Shaping a nanobody against an iron-sulfur cluster assembly accessory protein

Our starting design is a 112-residue nanobody set against an iron-sulfur cluster assembly accessory protein from Bacteroidales, or possibly one domain of it. Every complex here is a computer model, and every binding outcome is a prediction rather than a measurement.

Target: MKLSEKAKKELTRVLDETGENANGIRIYNSQGCCGTSIQMDVASHAENGETAINIDGIDFYIENVLIETLTDVTLDHNGFGFLMNGLKKESGGCCC

Starting nanobody: EVQLVESGGGLVQAGGSLRLSCVASGINIENKVLAWYRQPPGNERDWVATIVLKNTEYADSVKGRFTVSRDNAKNTLYLQMNSLEPEDTATYYCWDYFSGIWGQGTLVTVSS

In silico complex, binder last:
């Protein structure tokens, strides 16, 4: 996974705002009606089933099942939200 | 699907208080970066407050009058608004930073 300049700037700002309560970003699957959605939150350590990875000076705690999925992804920010460019998962996998 | 639903808005006299709620679904709010914004009539959305873990930040215009909090068991974000002024009249939105999802908004009208 790579970071755009905008994404790096935004994540650095957010982590500075957490003070000492978090030091990194967790990336994980969340169960949804249309299968899984990839979510992010702030975190302080890797949990069971997660791998710690430093990217451009930012610590990420990524669910092991997502490592391959995110290999070729660029995390970007468009001013309104984060984008995962190059995500290989099909958007048409809705099961509802 | 991530969904945020605001409630608790209404008409209130200047000097009064209101508590806004934002109920989340499709996310667990505990470790999210969440914010309140407001849009006064005919104006742009203005930042009001942010909460992440135990840290809160406020716009200068609301410091000391507004308090953001959350109840993780109810998956709900709150905005306690005290000492309301007519300039606080706006539609209030909750916002999840990482997903970029906005709620639908709840209208607060403060009469003089």
């Amino acid at each position: 996974m790579k970071l755009s300049e905008k994404a790096k700037k935004e994540l650095t700002r957010v982590l500075d705002e957490t003070g000492e309560n978090a030091n990194g970003i967790r990336i994980y699957n969340s169960q949804g009606c249309c299968g899984t959605s990839i979510q992010m939150d702030v975190a302080s350590h890797a949990e069971n089933g997660e791998t710690a990875i430093n990217i451009d000076g930012i610590d990420f705690y990524i669910e092991n099942v997502l490592i391959e999925t995110l290999t070729d992804v660029t995390l970007d920010h468009n001013g309104f939200g984060f984008l995962m460019n190059g995500l290989k998962k099909e958007s048409g996998g809705c099961c509802c | 699907e991530v969904q945020l639903v605001e409630s608790g808005g209404g008409l209130v006299q200047a000097g009064g208080s209101l508590r806004l709620s934002c109920v989340a679904s499709g996310i667990n709010i505990e470790n999210k970066v969440l914010a309140w914004y407001r849009q006064p009539p005919g104006n742009e959305r203005d930042w009001v407050a942010t909460i992440v873990l135990k840290n809160t930040e406020y716009a200068d215009s609301v410091k000391g009058r507004f308090t953001v909090s959350r109840d993780n068991a109810k998956n709900t974000l709150y905005l306690q608004m005290n000492s309301l002024e007519p300039e606080d009249t706006a539609t209030y939105y909750c916002w999840d930073y990482f997903s970029g999802i906005w709620g639908q908004g709840t209208l607060v009208t403060v009469s003089s």

Numbering runs sequentially along each chain, without an antibody scheme. The nanobody's CDR1 lies along the target's strands, with Asn31 pairing backbone to backbone with target Val42. CDR2 meets the end of a target helix around Glu17 and Thr18, while Tyr97 and Phe98 of CDR3 sit between helix and strands. Each round mutates the parent, meaning the best design so far.

1. What do G26F and K32R, both in CDR1, do to the starting design? The modelled interface improves, and both are kept. Gly26 made a backbone hydrogen bond to target Gln39; Phe26 makes one to target Ser30 instead and rests against target Gly32 and Cys33. Arg32 retains the lysine's hydrogen bonds to target Tyr28, Gln39 and the Met40 backbone, and adds a salt bridge to target Asp41. Either mutation could be responsible.

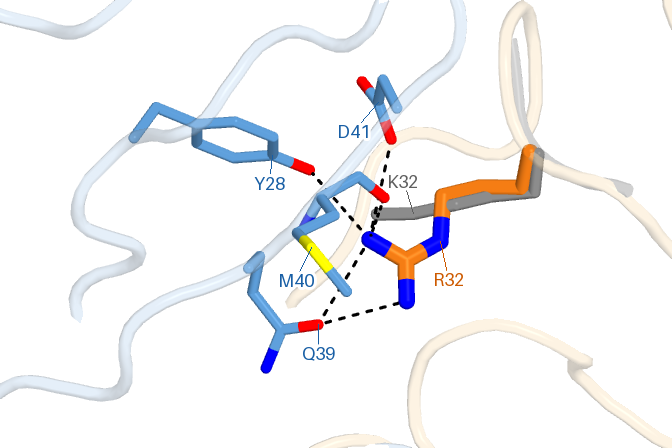
K32R beside target Tyr28, Gln39, Met40 and Asp41, with the old side chain gray, the new one orange and target residues blue. The close-ups each come from a single predicted structure, whose polar contacts are dashed; only those that persist from model to model count as bonds in the text.

2. How about I27V in CDR1 with G100A in CDR3? The pair is expected to help and joins the parent. Ile27 leaned on target Gln39, whereas Val27 only grazes target Tyr28. Ala100, like the glycine, brushes target Phe80, and now target Gly81 too. These faint contacts explain little, but elsewhere binder Leu53 reaches target Thr18 and binder Glu57 no longer sits near the like-charged target Glu17, so a small repositioning may matter.

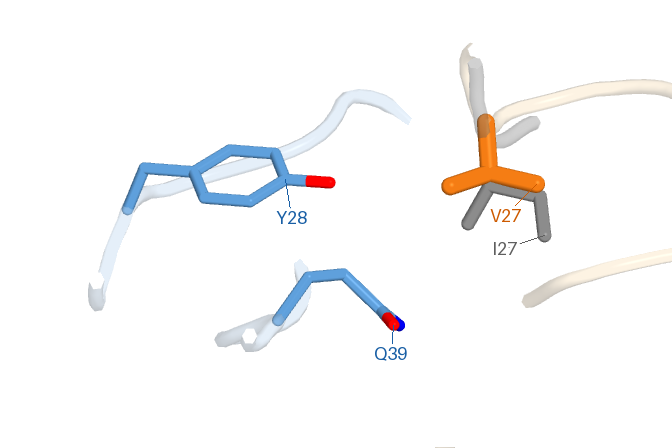
I27V with target Tyr28 and Gln39.

3. What follows from F98R and S99G in CDR3? This variant is far less likely to bind, by the model, which cannot place it reliably. Phe98 nestled among target Ile25, Met40, Asp41, Val42 and Phe82, while Ser99 hardly met target Gln39. A charge in that mostly oily pocket is the likelier culprit, though glycine may also loosen the loop.

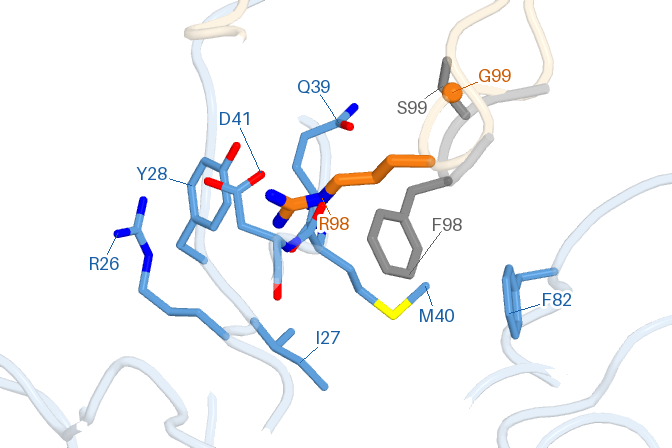
F98R and S99G laid onto the parent's pose, near target Gln39, Met40, Asp41 and Phe82.

4. Does N55T in CDR2 make a difference? The modelled interface holds about level, so the parent stays. Threonine preserves the asparagine's hydrogen bond to the backbone of target Glu17 but gives up its contact with target Thr18, while binder Val27 picks up target Gln39. Either small polar side chain seems to serve here.

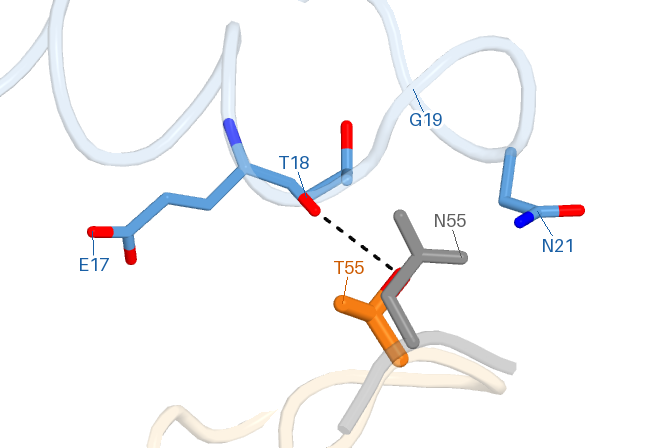
N55T with target Glu17, Thr18, Gly19 and Asn21.

5. Where do L53Q in CDR2 and F98E in CDR3 take us? They are expected to hurt badly, and no dependable pose emerges. Leu53 covered target Thr18, Asn21, Ala22 and Val42, a patch that polar glutamine may suit less well. Glu98 would bring a negative charge into the hydrophobic pocket beside target Asp41. We cannot divide the blame.

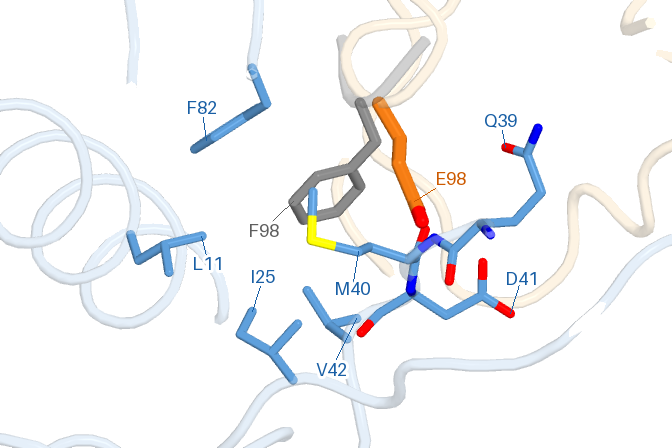
F98E laid onto the parent's pose, among target Ile25, Met40, Asp41, Val42 and Phe82.

6. What happens with N55R in CDR2 and Y97T in CDR3? The modelled interface deteriorates sharply. Arg55 loses the hydrogen bond to the target's Glu17 backbone and merely skims that helix end. Tyr97 hydrogen-bonded to target Glu10 and lay against target Val14 and Phe82; the shorter threonine retains only Phe82. New contacts from binder Trp95 and Trp102 to target Phe80 apparently cannot compensate.

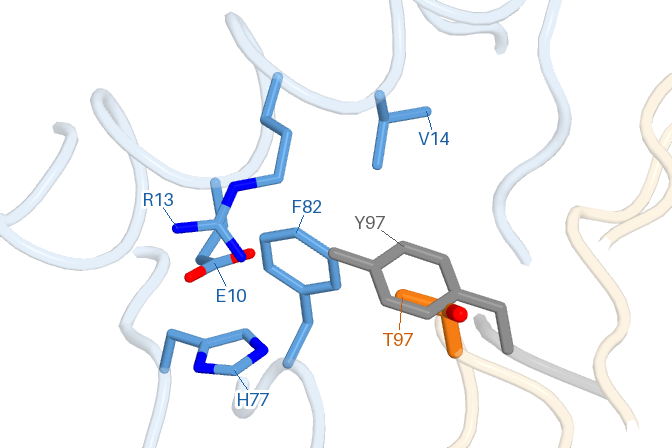
Y97T with target Glu10, Val14 and Phe82.

7. Suppose we make F26G in CDR1 and L53G in CDR2? Binding becomes much less likely, by the model, and the placement is uncertain. Phe26 held a backbone hydrogen bond to target Ser30, which glycine could in principle still make. The starting design managed with Gly26, so suspicion falls more on stripping Leu53 from the patch around target Val42.

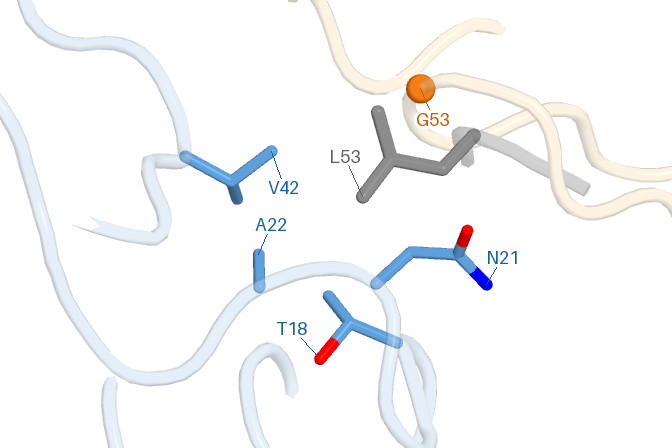
L53G with target Thr18, Asn21, Ala22 and Val42.

8. What does F98W do on its own? It is expected to hurt a great deal. Tryptophan keeps most of the phenylalanine's partners and reaches target Leu11 and Val14, but loses target Val42. Binder Tyr97 gains a hydrogen bond to target Arg13, while binder Glu57 again approaches target Glu17. The larger ring may shift how the nanobody seats, so extra contacts need not mean a better fit.

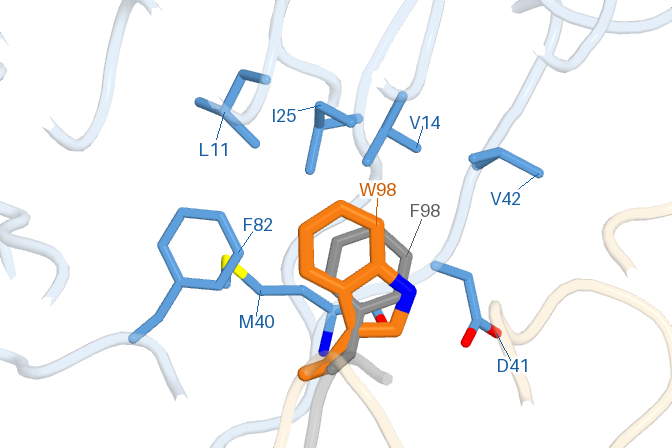
F98W among target Leu11, Val14, Ile25, Met40, Val42 and Phe82.

9. And if K54L in CDR2 accompanies F98W? The modelled interface deteriorates steeply against the parent. Position 54 just brushes target Asn21 with either side chain. Trp98 now leaves target Ile25, Asp41 and Val42, and meets target Gln39, Leu75 and Met84. Binder Asn31 stops resting against target Val42, and Leu53 against target Thr18. Given round 8, tryptophan could account for the decline by itself.

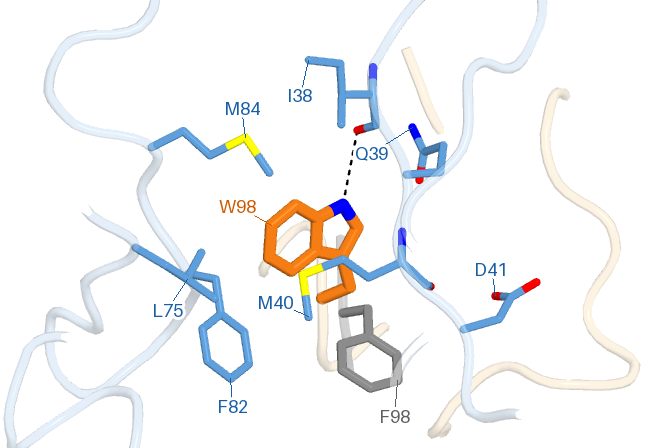
F98W with target Gln39, Met40, Leu75, Phe82 and Met84.

10. How do R32Y in CDR1 and Y97M in CDR3 fare? The model finds binding far less likely and settles on no trustworthy arrangement. Tyrosine cannot reproduce Arg32's charge pairing with target Asp41, and probably not its several hydrogen bonds. Methionine lacks the hydroxyl that Tyr97 offered target Glu10. Either loss could matter.

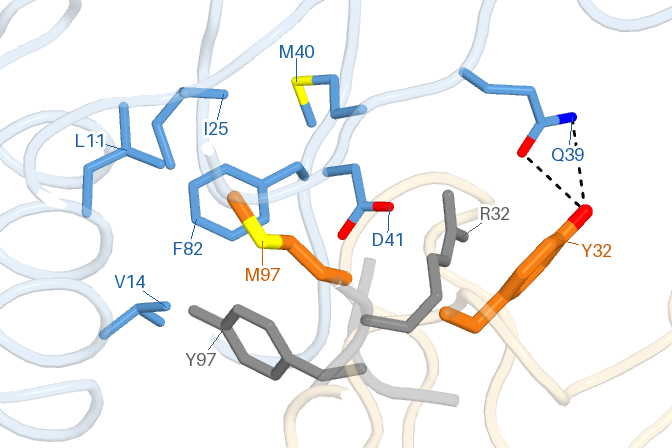
R32Y and Y97M with target Val14, Gln39, Met40, Asp41 and Phe82.

11. What comes of V52K and K54L, both in CDR2? Together they are expected to hurt severely, leaving the pose unresolved. Val52 fitted against target Glu17, Thr18 and Val42, whereas Lys54 scarcely reached target Asn21. A long, charged lysine may not fit the valine's space, even with a glutamate nearby, though neither mutation is tested alone.

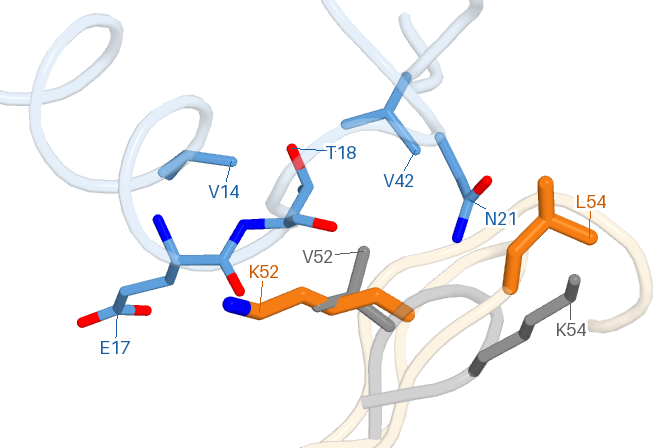
V52K and K54L with target Glu17, Thr18, Asn21 and Val42.

12. What about F26K in CDR1 with V52L in CDR2? By the model, the variant is much less likely to bind, with no convincing docking. Leucine keeps position 52 hydrophobic, so any trouble there would presumably come from size or shape. However, Lys26 also replaces the residue bonded to target Ser30, which leaves the cause open.

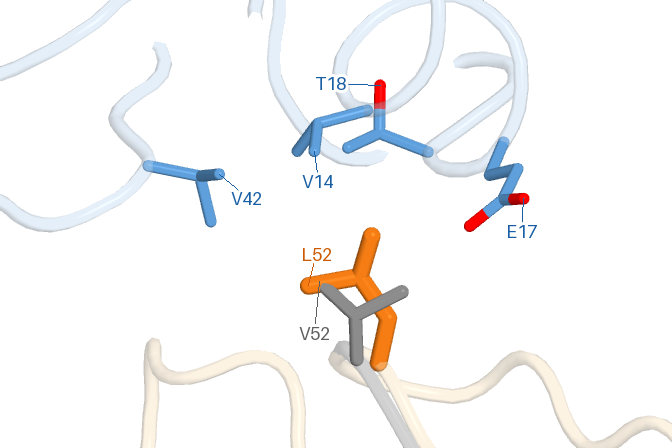
V52L with target Val14, Glu17, Thr18 and Val42.

13. What is the effect of Y97R alone in CDR3? The modelled interface deteriorates, though less than in the other setbacks so far. Arginine forms salt bridges with target Glu10 and Glu17 and still touches target Val14, but loses the tyrosine's contact with target Phe82. Binder Arg32 also releases target Tyr28, and Leu53 releases target Thr18. Charge pairing on this helix seems a poor exchange for the tyrosine's fit.

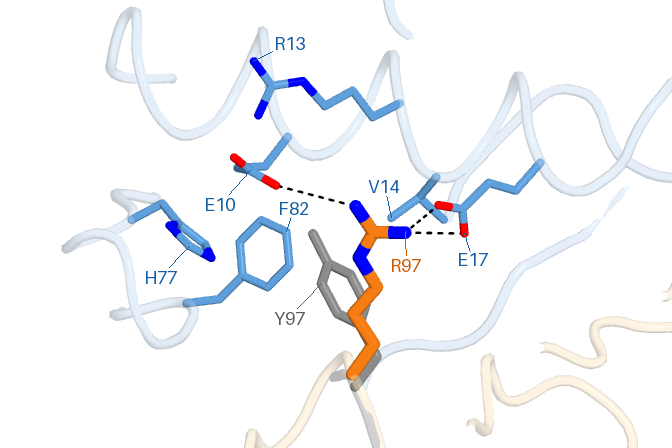
Y97R with target Glu10, Val14, Glu17 and Phe82.

14. How does CDR3 take Y97F with F98G? A heavy loss in predicted binding follows, and the model cannot seat the nanobody with confidence. Phe97 keeps a ring but lacks the hydroxyl for target Glu10, and Gly98 leaves nothing to fill the pocket. The empty pocket probably costs more, but this pair cannot tell us what the hydroxyl is worth.

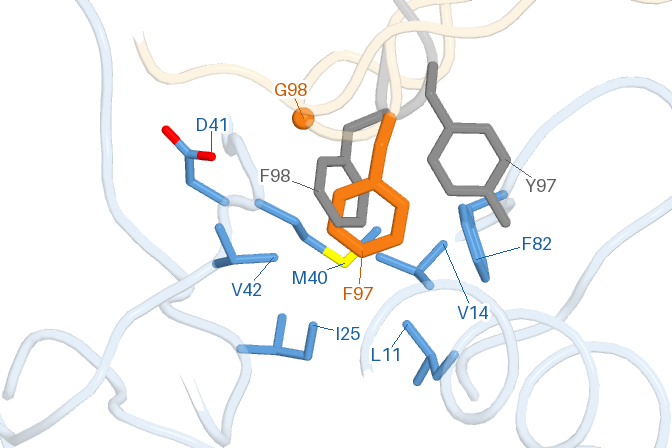
Y97F and F98G with target Val14, Ile25, Met40, Val42 and Phe82.

15. Where does V52W in CDR2 with Y97K in CDR3 leave us? The pair is expected to hurt greatly, and no reliable complex appears. Tryptophan is far bulkier than the valine that sat against target Thr18 and Val42. Lysine might pair with target Glu10 but, like arginine, offers target Phe82 no aromatic ring. Both may contribute.

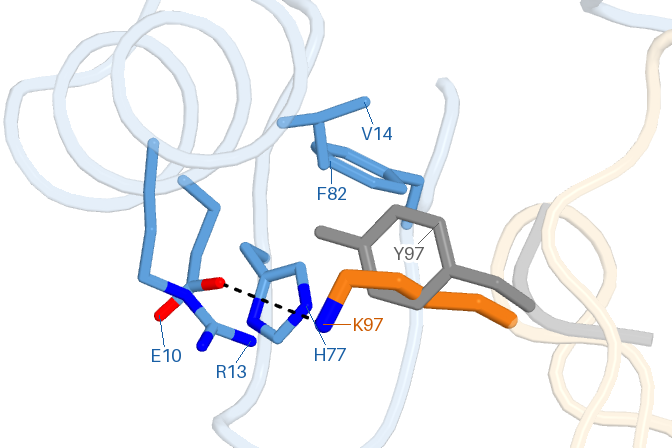
Y97K with target Glu10, Val14 and Phe82.

16. What does N28P in CDR1 bring? The modelled interface improves, and the proline is kept. Binder Asn28 had no lasting contact, and Pro28 only grazes target Tyr28, while neighbouring Val27 regains target Gln39. That Gln39 contact also appeared in round 4 without a gain, so contacts explain little. Proline restricts the backbone and may steady the loop in a useful shape.

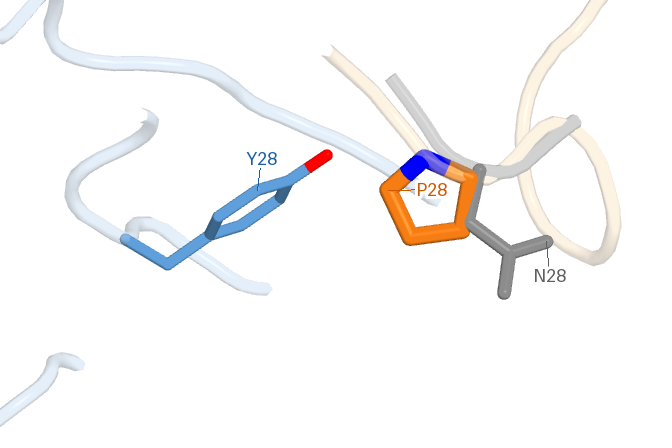
N28P beside target Tyr28.

The best design carries G26F, I27V, N28P, K32R and G100A. It is predicted to bind far better than the start, with a confidently modelled interface.

Final nanobody: EVQLVESGGGLVQAGGSLRLSCVASFVPIENRVLAWYRQPPGNERDWVATIVLKNTEYADSVKGRFTVSRDNAKNTLYLQMNSLEPEDTATYYCWDYFSAIWGQGTLVTVSS

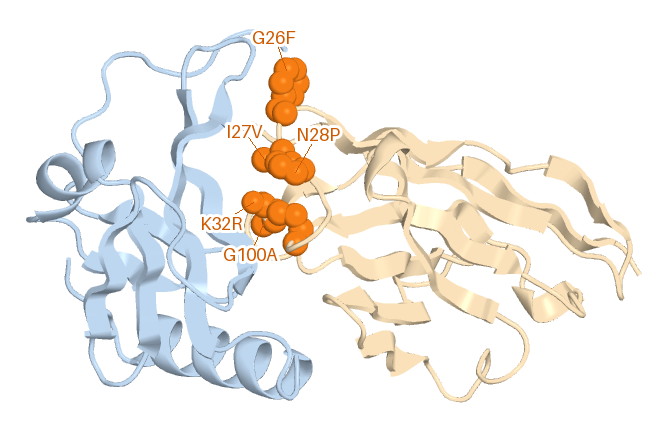
The whole final complex, target pale blue and nanobody pale orange, with side chains that differ from the start as orange spheres.

What does this target want from a binder? The predictions favor phenylalanine at binder position 98, in the pocket lined by target Leu11, Ile25, Met40, Val42 and Phe82, and tyrosine at 97, spanning target Glu10, Val14 and Phe82. They favor compact, hydrophobic Val52 and Leu53 against target Thr18 and Val42, with a small polar residue at 55 bonding to the helix end.

Along the strands, the favored design pairs Asn31 with the target's Val42 backbone and uses Arg32 to hydrogen-bond to target Tyr28, Gln39 and Met40, although its salt bridge does not persist in the final model. Phe26, Val27 and Pro28 complete that edge. The clearest things to avoid are tryptophan at 98 and arginine at 97, each tested alone. On the weaker evidence of paired mutations, the predictions also disfavor charge or glycine at 98, larger residues at 52, and giving up Leu53.